Designing a minibinder against a bacterial DUF1801 protein

A tyrosine in a loop is the landmark of this site, offering an aromatic ring to pack against and a hydroxyl for hydrogen bonding. It belongs to the target, a bacterial DUF1801 domain-containing protein. All interfaces here are modelled, and their effects on binding are computed rather than measured.

Target sequence: MLKCNTIDEYIEQTPKDVQIILRKVRKLISELAPEASEKMAYGLATFYLNGNLVHFGAMKNHLGFYPSPSGIKAFEKELEGKYMYSKGAIQFPYDQEIPYELIGRITRFRIKENRSKD

Starting binder, 81 residues: VSNLSKKELIKLGLRLAEENANDPEFDESIMMLATIAKHVLEDAGAGYGDEALEAVFSEEIIEEFGEDMAKHIDKWLKRKQ

Predicted starting complex, target first:
């Protein structure tokens, strides 16, 4: 993967239909955490709020969403049987509706966790 | 870990995450970094060795992964003492 310095640069490199998805995810997270900063980390779009908050990126056939293991554990009952996931990654296939409401709830959980850190 | 290359650090993190997958007290940051690297490599159809890391990630991304992996592995090892 080429290094991108900004989330804008990263999105511009993706297919136009994927750009729509990535822009919606970026907007959703920025509205939930307006004090969070944006950066690129590990080749992924990254939001930072008192530590890494969430990462996301365009994979071949899915949106990759990385809300930390705690975010996945907290929402596991809503992921089982619906999405492929691991300890730190969730796959949201492009050929299904992207669940922006669920992404928002996971992000709110992560915001609460990060704000409570000393 | 100071004597390991960045690629060696990434591979160590992948190994530690696999070995500790069922340990609820394992370091969350190591698990997160390992999961990102593994997911990206697998989506690219690559393995997990040096050649795969070089083929999938830029030198700058490898450096970033390795630095953060070293930091969290060192922290995790001290916590276990």
């Amino acid at each position: 993967m080429l290094k991108c310095n900004t989330i804008d640069e990263y999105i511009e490199q993706t297919p136009k239909d994927v750009q729509i998805i990535l822009r919606k995810v970026r907007k959703l997270i920025s509205e939930l955490a307006p004090e969070a900063s944006e950066k690129m980390a590990y080749g992924l779009a990254t939001f930072y709020l008192n530590g890494n908050l969430v990462h996301f990126g365009a994979m071949k056939n899915h949106l990759g969403f990385y809300p930390s293991p705690s975010g996945i554990k907290a929402f596991e009952k809503e992921l089982e049987g619906k999405y492929m996931y691991s300890k730190g990654a969730i796959q949201f296939p492009y050929d299904q509706e992207i669940p922006y409401e669920l992404i928002g709830r996971i992000t709110r959980f992560r915001i609460k966790e990060n704000r409570s850190k000393d | 870990v100071s004597n390991l290359s960045k690629k060696e650090l990434i591979k160590l993190g992948l190994r530690l995450a696999e070995e500790n997958a069922n340990d609820p007290e394992f370091d969350e940051s190591i698990m997160m970094l390992a999961t990102i690297a593994k997911h990206v490599l697998e989506d690219a159809g690559a393995g997990y060795g040096d050649e795969a890391l070089e083929a999938v990630f830029s030198e700058e991304i490898i450096e970033e992964f390795g630095e953060d992996m070293a930091k969290h592995i060192d922290k995790w090892l001290k916590r276990k003492q």

That tyrosine, target Y42, meets the binder's helices 2 and 4. Helix 2 also runs from target P69, past G88 and Y66, to M59. Each candidate mutates the current lead, the best binder so far, and residues belong to the binder unless marked as the target's.

What do D43Y and D68N do? D43 in helix 2 touches target M59 and hydrogen-bonds to the target K60 backbone, while D68 in helix 4 hydrogen-bonds to target Y42.

Result: The predicted effect is strongly negative. Y43 turns to target H62 and Q91, and N68 only packs against target Y42. Losing the aspartates' hydrogen bonds probably outweighs a new one to target Q91.

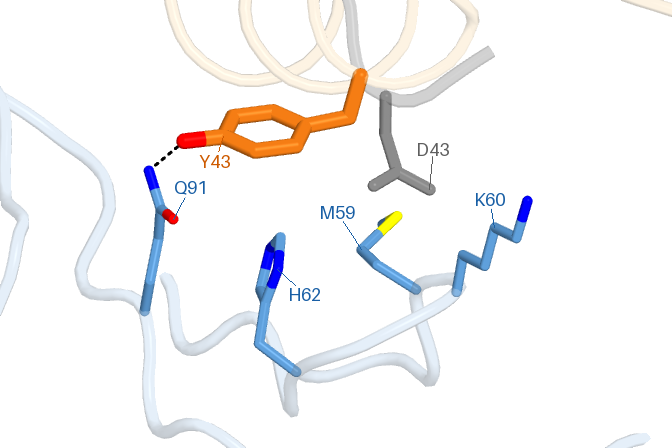
D43Y, with the old side chain gray, the new one orange, and target M59, K60, H62 and Q91 blue. Here and below, any dashes link polar atoms that lie close in one sampled model; some don't hold up in repeat predictions, and the text doesn't count them.

How about E28D with F65I? E28 in helix 2 rests on target P69 and hydrogen-bonds to the target S70 backbone. F65 in helix 4 lies against target Y42.

Result: The pair is predicted to boost binding and becomes the current lead. D28 keeps its packing but loses the hydrogen bond, and I65 still meets the tyrosine. These contacts do not explain the gain.

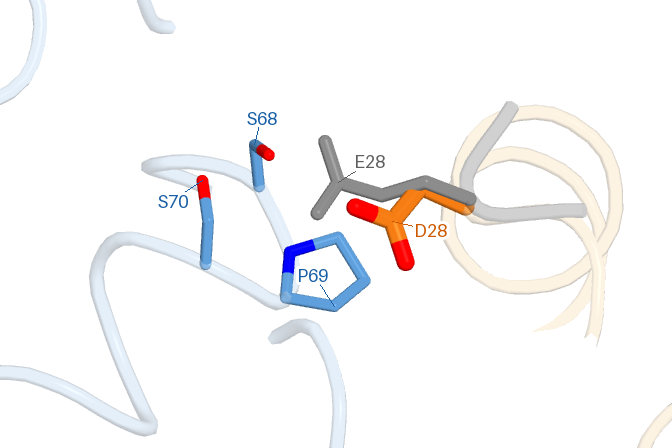
E28D beside target S68, P69 and S70.

What follows from D43N, I61Y, I65N and D68P? D43 holds target M59 and K60. The others, in helix 4, surround target Y42, with I61 also touching target M1 and G43.

Result: This candidate badly underperforms in silico and cannot be placed reliably. Proline may disrupt the helix, though any of the mutations could contribute.

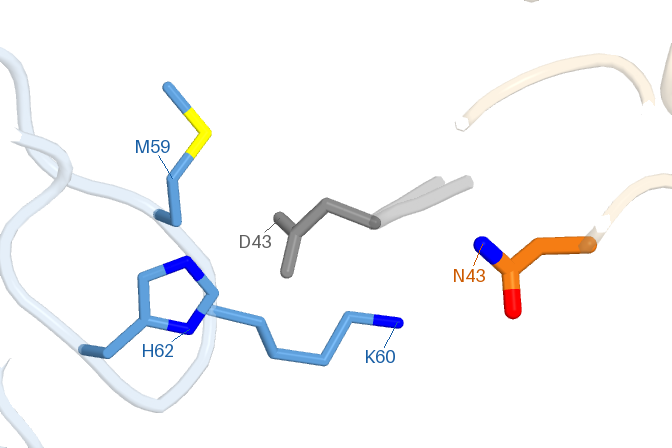
D43N laid onto the earlier design's pose, near target M59, K60 and H62.

What if helix 2 takes D28L and L33R? D28 contacts target P69, and L33 contacts target Y42.

Result: The mutations are expected to reduce affinity sharply, and the binding geometry is uncertain. Charged arginine may be a poor substitute for leucine against the ring.

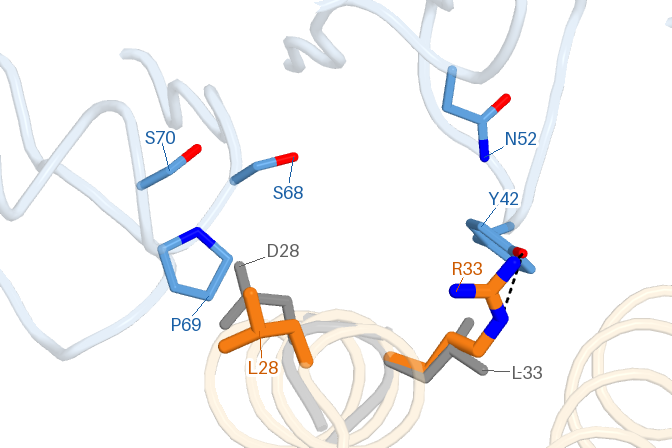
D28L and L33R with target Y42, N52 and P69.

How do M31Q, L33F, V40M and F57L fare? In helix 2, M31 touches target P69 and K87, L33 target Y42, and V40 target M1 and M59. F57, in a loop, also meets target M1.

Result: Together they are predicted to diminish binding greatly. Q31 and F33 keep their partners, but the binder's M40 moves to target G43 and L44, and L57 has no lasting contact. Packing is also lost at target K3, A41 and A89, suggesting a widely disturbed fit.

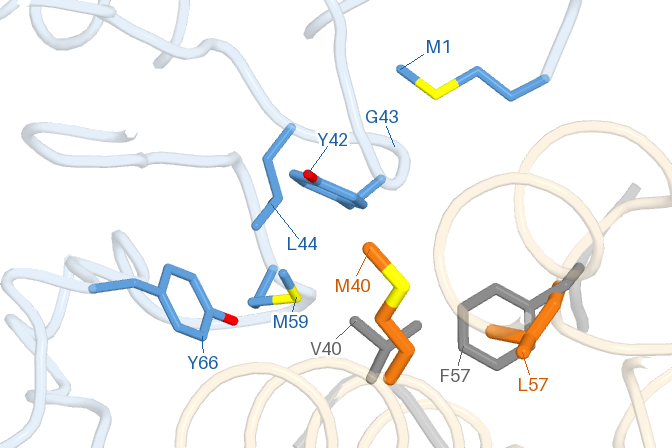
V40M and F57L among target M1, G43, L44 and M59.

What comes of T35S, H39F, I65F and D68E? In helix 2, T35 sits against target G88 and A89, and H39 hydrogen-bonds to target H62 and Y66. I65 and D68 flank target Y42.

Result: A large negative effect is predicted, with no dependable pose. One possible cause is that phenylalanine cannot supply histidine's hydrogen bonds.

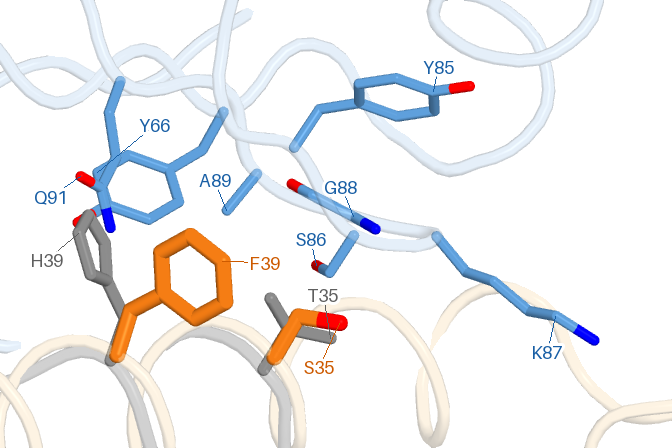
H39F and T35S near target Y66, G88, A89 and Q91.

What about I61W with E64N? I61 touches target M1, Y42 and G43. E64, a turn along helix 4, lies against target A41 and hydrogen-bonds to the target Y42 backbone.

Result: The candidate underperforms heavily in silico, leaving its contacts unresolved. Tryptophan may be too bulky beside this target loop.

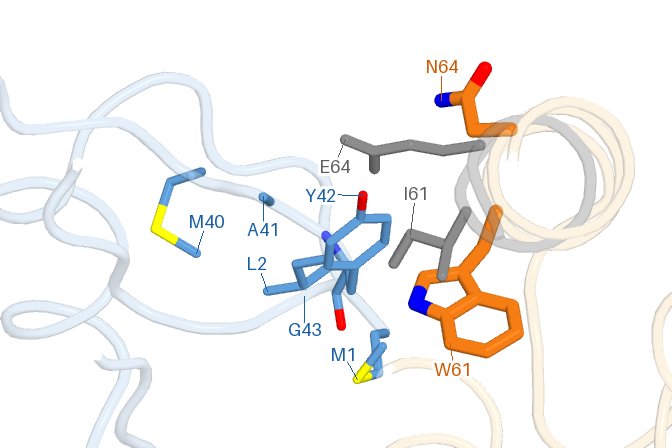
I61W and E64N with target M1, A41, Y42 and G43.

Do D28H and I61L change the picture? D28 rests on target P69, and I61 on target M1, Y42 and G43.

Result: The predicted effect is negative. Both positions keep their partners and L61 adds target K3, but E64 leaves target A41. Leucine's different branching may nudge helix 4.

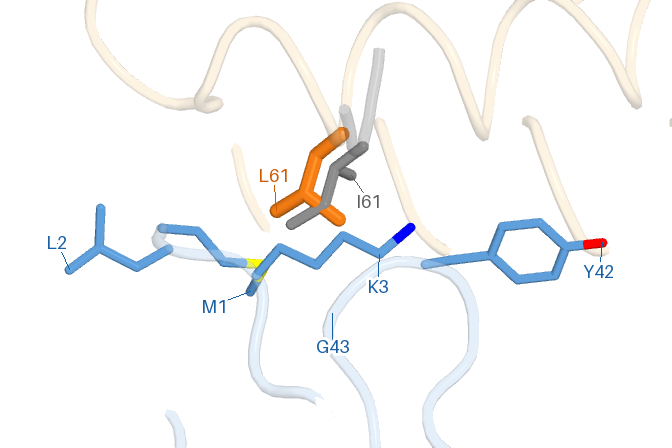
I61L beside target M1, K3, Y42 and G43.

What happens with I61M and I65F? Both isoleucines press against target Y42, and I61 also reaches target M1 and G43.

Result: Much reduced affinity is expected. F65 stays on the tyrosine, M61 retains only target G43, and V40 loses target M59. A new salt bridge from E60 to target K3 apparently cannot offset the lost packing.

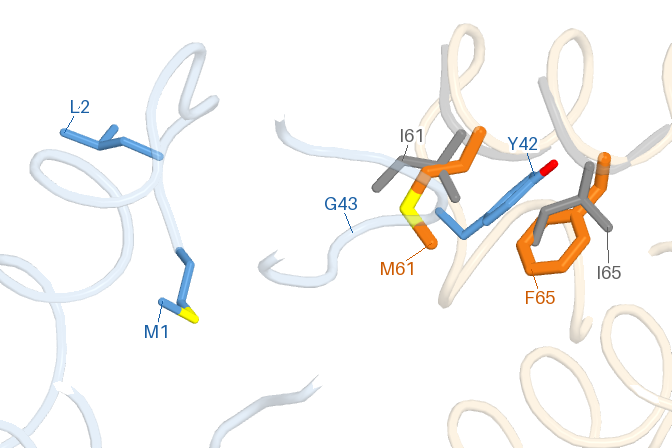
I61M and I65F near target M1, Y42 and G43.

How does L33A with D68E compare? L33 and D68 both touch target Y42, the aspartate also forming a hydrogen bond.

Result: The pair is predicted to diminish binding substantially. E68 keeps that bond, but A33 falls out of contact and H39 leaves target A89. Despite new backbone hydrogen bonds elsewhere, thinner packing around the tyrosine may be costly.

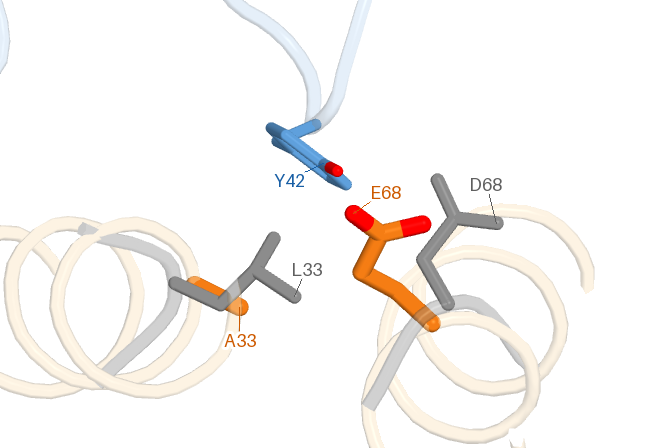
D68E and L33A around target Y42.

What do H39W and I65N bring? H39 hydrogen-bonds to target H62 and Y66, while I65 leans on target Y42.

Result: In silico, this candidate underperforms by a wide margin. W39 packs against target H62, G64 and Y66 without hydrogen bonds, and N65 bonds to the target Y42 backbone. The binder shifts, perhaps to accommodate tryptophan, and loses packing at target A41, G43 and K60.

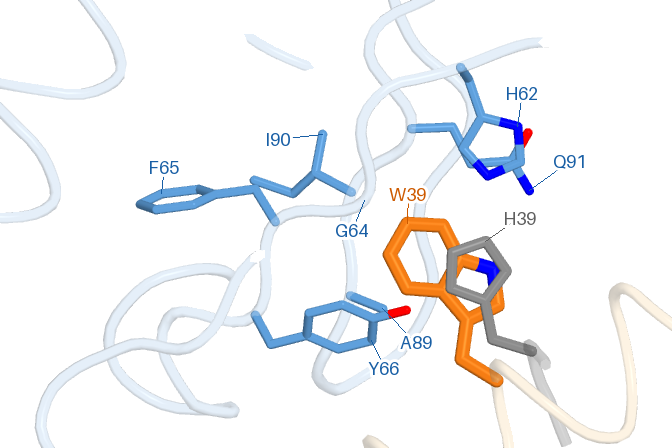
H39W among target H62, G64, Y66 and Q91.

What is the effect of D28F, T35Y, V40M and D68W? D28 meets target P69, T35 target G88 and A89, V40 target M1 and M59, and D68 target Y42.

Result: The prediction is strongly negative, and no clear binding mode emerges. Every replacement is larger, so crowding is plausible.

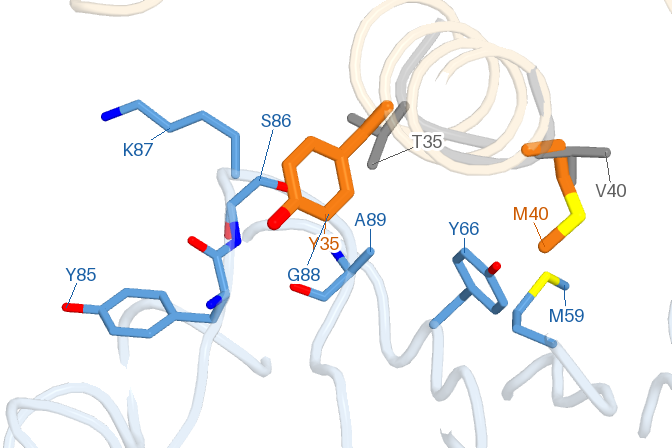
T35Y and V40M laid onto the earlier design's pose, near target M59, Y66, G88 and A89.

Where do T35S and V40R take the design? T35 lies against target G88 and A89, and V40 against target M1 and M59.

Result: They are expected to enhance affinity, and both pass into the current lead. S35 gains a hydrogen bond to the target G88 backbone, while R40 keeps contact with target M59. Lacking threonine's methyl group, serine may aim its hydroxyl more freely, though neither mutation is tested alone.

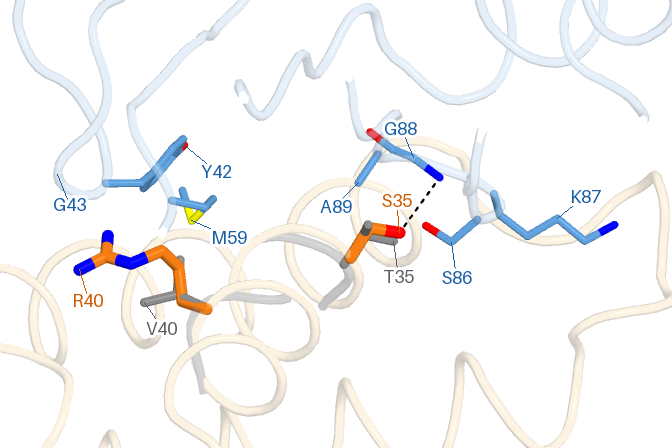
T35S and V40R with target M59, G88 and A89.

What about M32S and S35D? M32 in helix 2 only grazes target Y42, H55, S68 and P69, while S35 hydrogen-bonds to target G88.

Result: Binding is predicted to diminish steeply. S32 just brushes target P69, yet D35 hydrogen-bonds to target S86 and the backbone of target K87 and G88. Those bonds may not repay the cost of stripping water from a carboxylate.

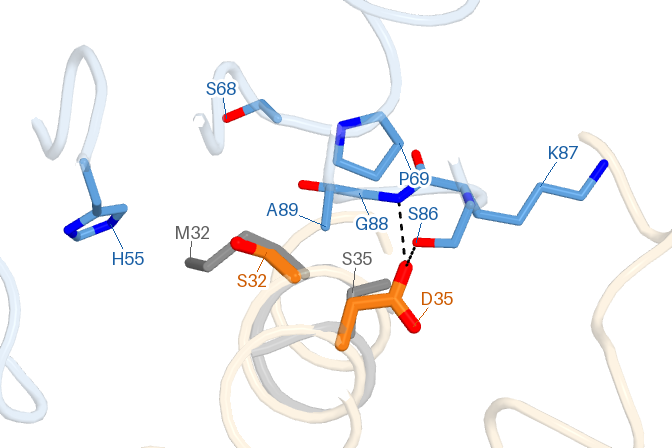
S35D and M32S near target P69, S86, K87 and G88.

How does helix 2 respond to L33P, S35G, I36Q and D43N? L33 touches target Y42, and I36 nestles among target Y42, L44 and Y66. S35 and D43 bond to the target backbone at G88 and K60.

Result: The candidate underperforms severely in silico, without a trustworthy pose. Proline and glycine may destabilize the helix, and glutamine may suit the hydrophobic patch poorly.

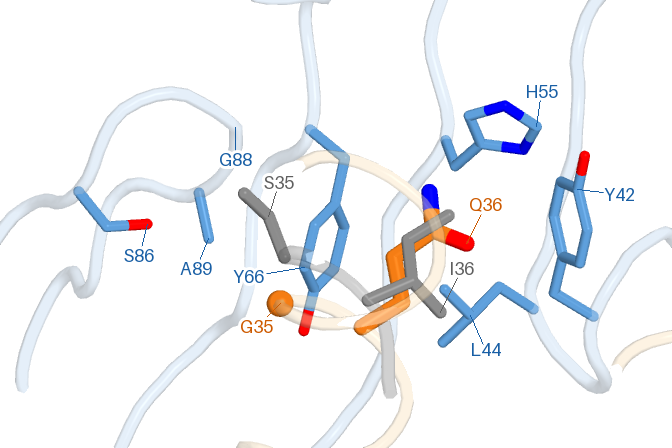
I36Q and S35G with target Y42, L44, Y66 and G88.

What do A21E and H39F do together? A21, in a loop, makes a backbone hydrogen bond to target K87, and H39 bonds to target H62 and Y66.

Result: They are expected to reduce affinity greatly. E21 preserves the backbone bond, whereas F39 only packs, against target Y66, S86, A89 and Q91. The missing hydrogen bonds at position 39 are the likelier cause.

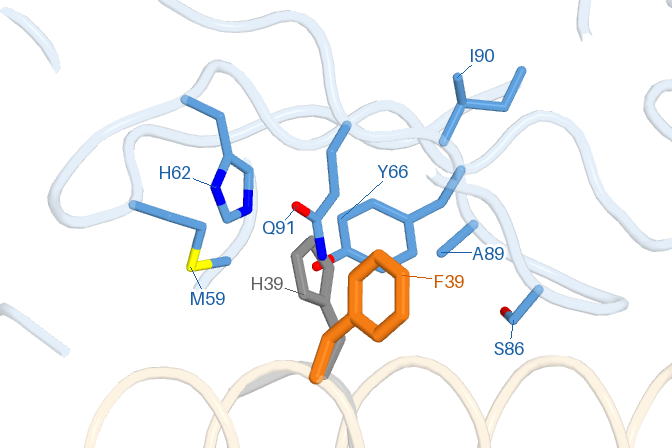
H39F among target H62, Y66, S86, A89 and Q91.

How do K11R, H39D, I61V and I65F play out? K11 in helix 1 has no lasting target contact, H39 bonds to target H62 and Y66, and both isoleucines touch target Y42.

Result: Predicted binding is about unchanged, so the current lead stays. D39 hydrogen-bonds to target Y66 and Q91, and M32 and I36 gain packing. R11 remains free, and V61 and F65 meet target Y42, but V61 loses target G43. Gains and losses may cancel.

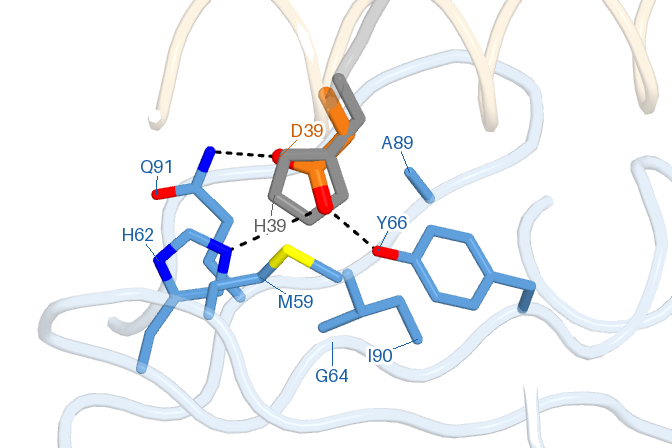
H39D beside target H62, Y66, A89 and Q91.

What if H39D accompanies M32S, K38I and E67R? H39 bonds to target H62 and Y66, and M32 merely skims the target. K38 in helix 2 and E67 in helix 4 have no regular partner there.

Result: The predicted effect is positive, and all are carried forward. D39 hydrogen-bonds to target H62, Y66 and Q91, and I36 picks up target H55. S32 hardly reaches the target, and I38 and R67 stay unengaged. The wider polar network is a plausible, unisolated cause. Tolerance of M32S here also points to S35D as the earlier liability.

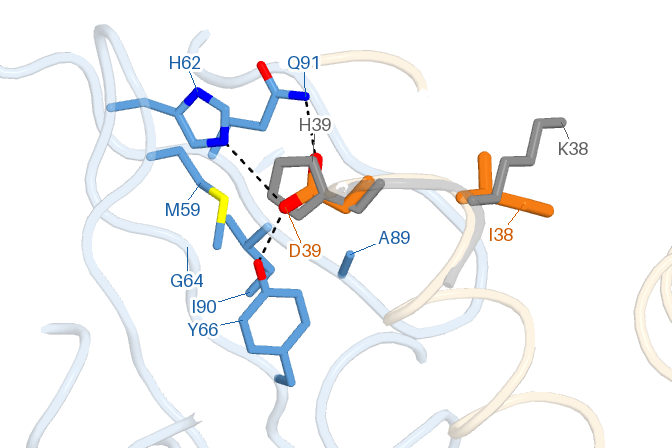
H39D and K38I near target H62, Y66, A89 and Q91.

What happens with A21E and K75A? A21 has its backbone hydrogen bond to target K87, while K75 in helix 4 makes no consistent contact.

Result: Expected affinity is essentially the same, and neither mutation is kept. E21 retains the bond, which probably depends little on the side chain, while D39 loses its bond to target H62.

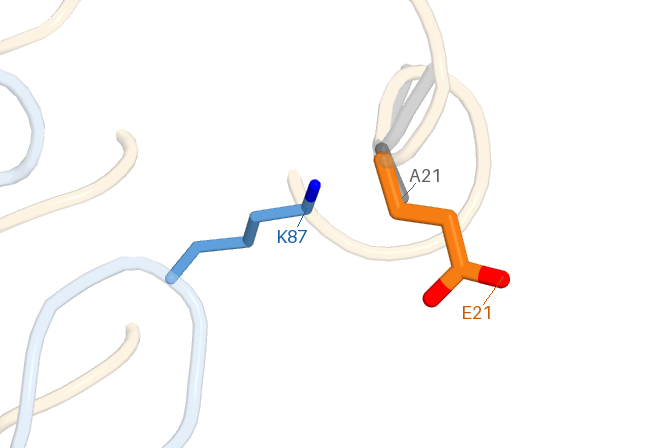
A21E beside target K87.

The best design overall carries E28D, M32S, T35S, K38I, H39D, V40R, F65I and E67R. It far outperforms the starting binder in silico, and its interface is modelled with confidence.

Final binder: VSNLSKKELIKLGLRLAEENANDPEFDDSIMSLASIAIDRLEDAGAGYGDEALEAVFSEEIIEEIGRDMAKHIDKWLKRKQ

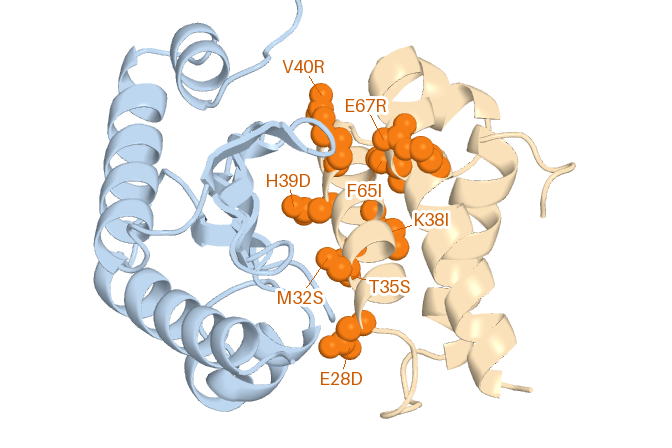
The final complex, with the target pale blue, the binder pale orange and side chains that differ from the start as orange spheres.

For this target, the predictions favor surrounding its Y42 with medium-sized aliphatic side chains, the binder's L33, I36, I61 and I65, backed by hydrogen bonds from E64 and D68. I36 also reaches target L44, H55 and Y66. Along helix 2 they favor compact polar residues: serine at 35 for the target G88 backbone, aspartate at 39 for target H62, Y66 and Q91, and aspartate at 43 for the target K60 backbone. At the edges, D28 and M31 cover target P69, R40 meets target M59, A21 bonds to target K87, and E60 forms a salt bridge with target K3.

Because mutations come in groups, what to avoid is an inference. The predictions disfavor phenylalanine or tryptophan at 39, charge or bulk at 35, large aromatics at 61, prolines in the contacting helices, and replacement of L33, D43 or D68.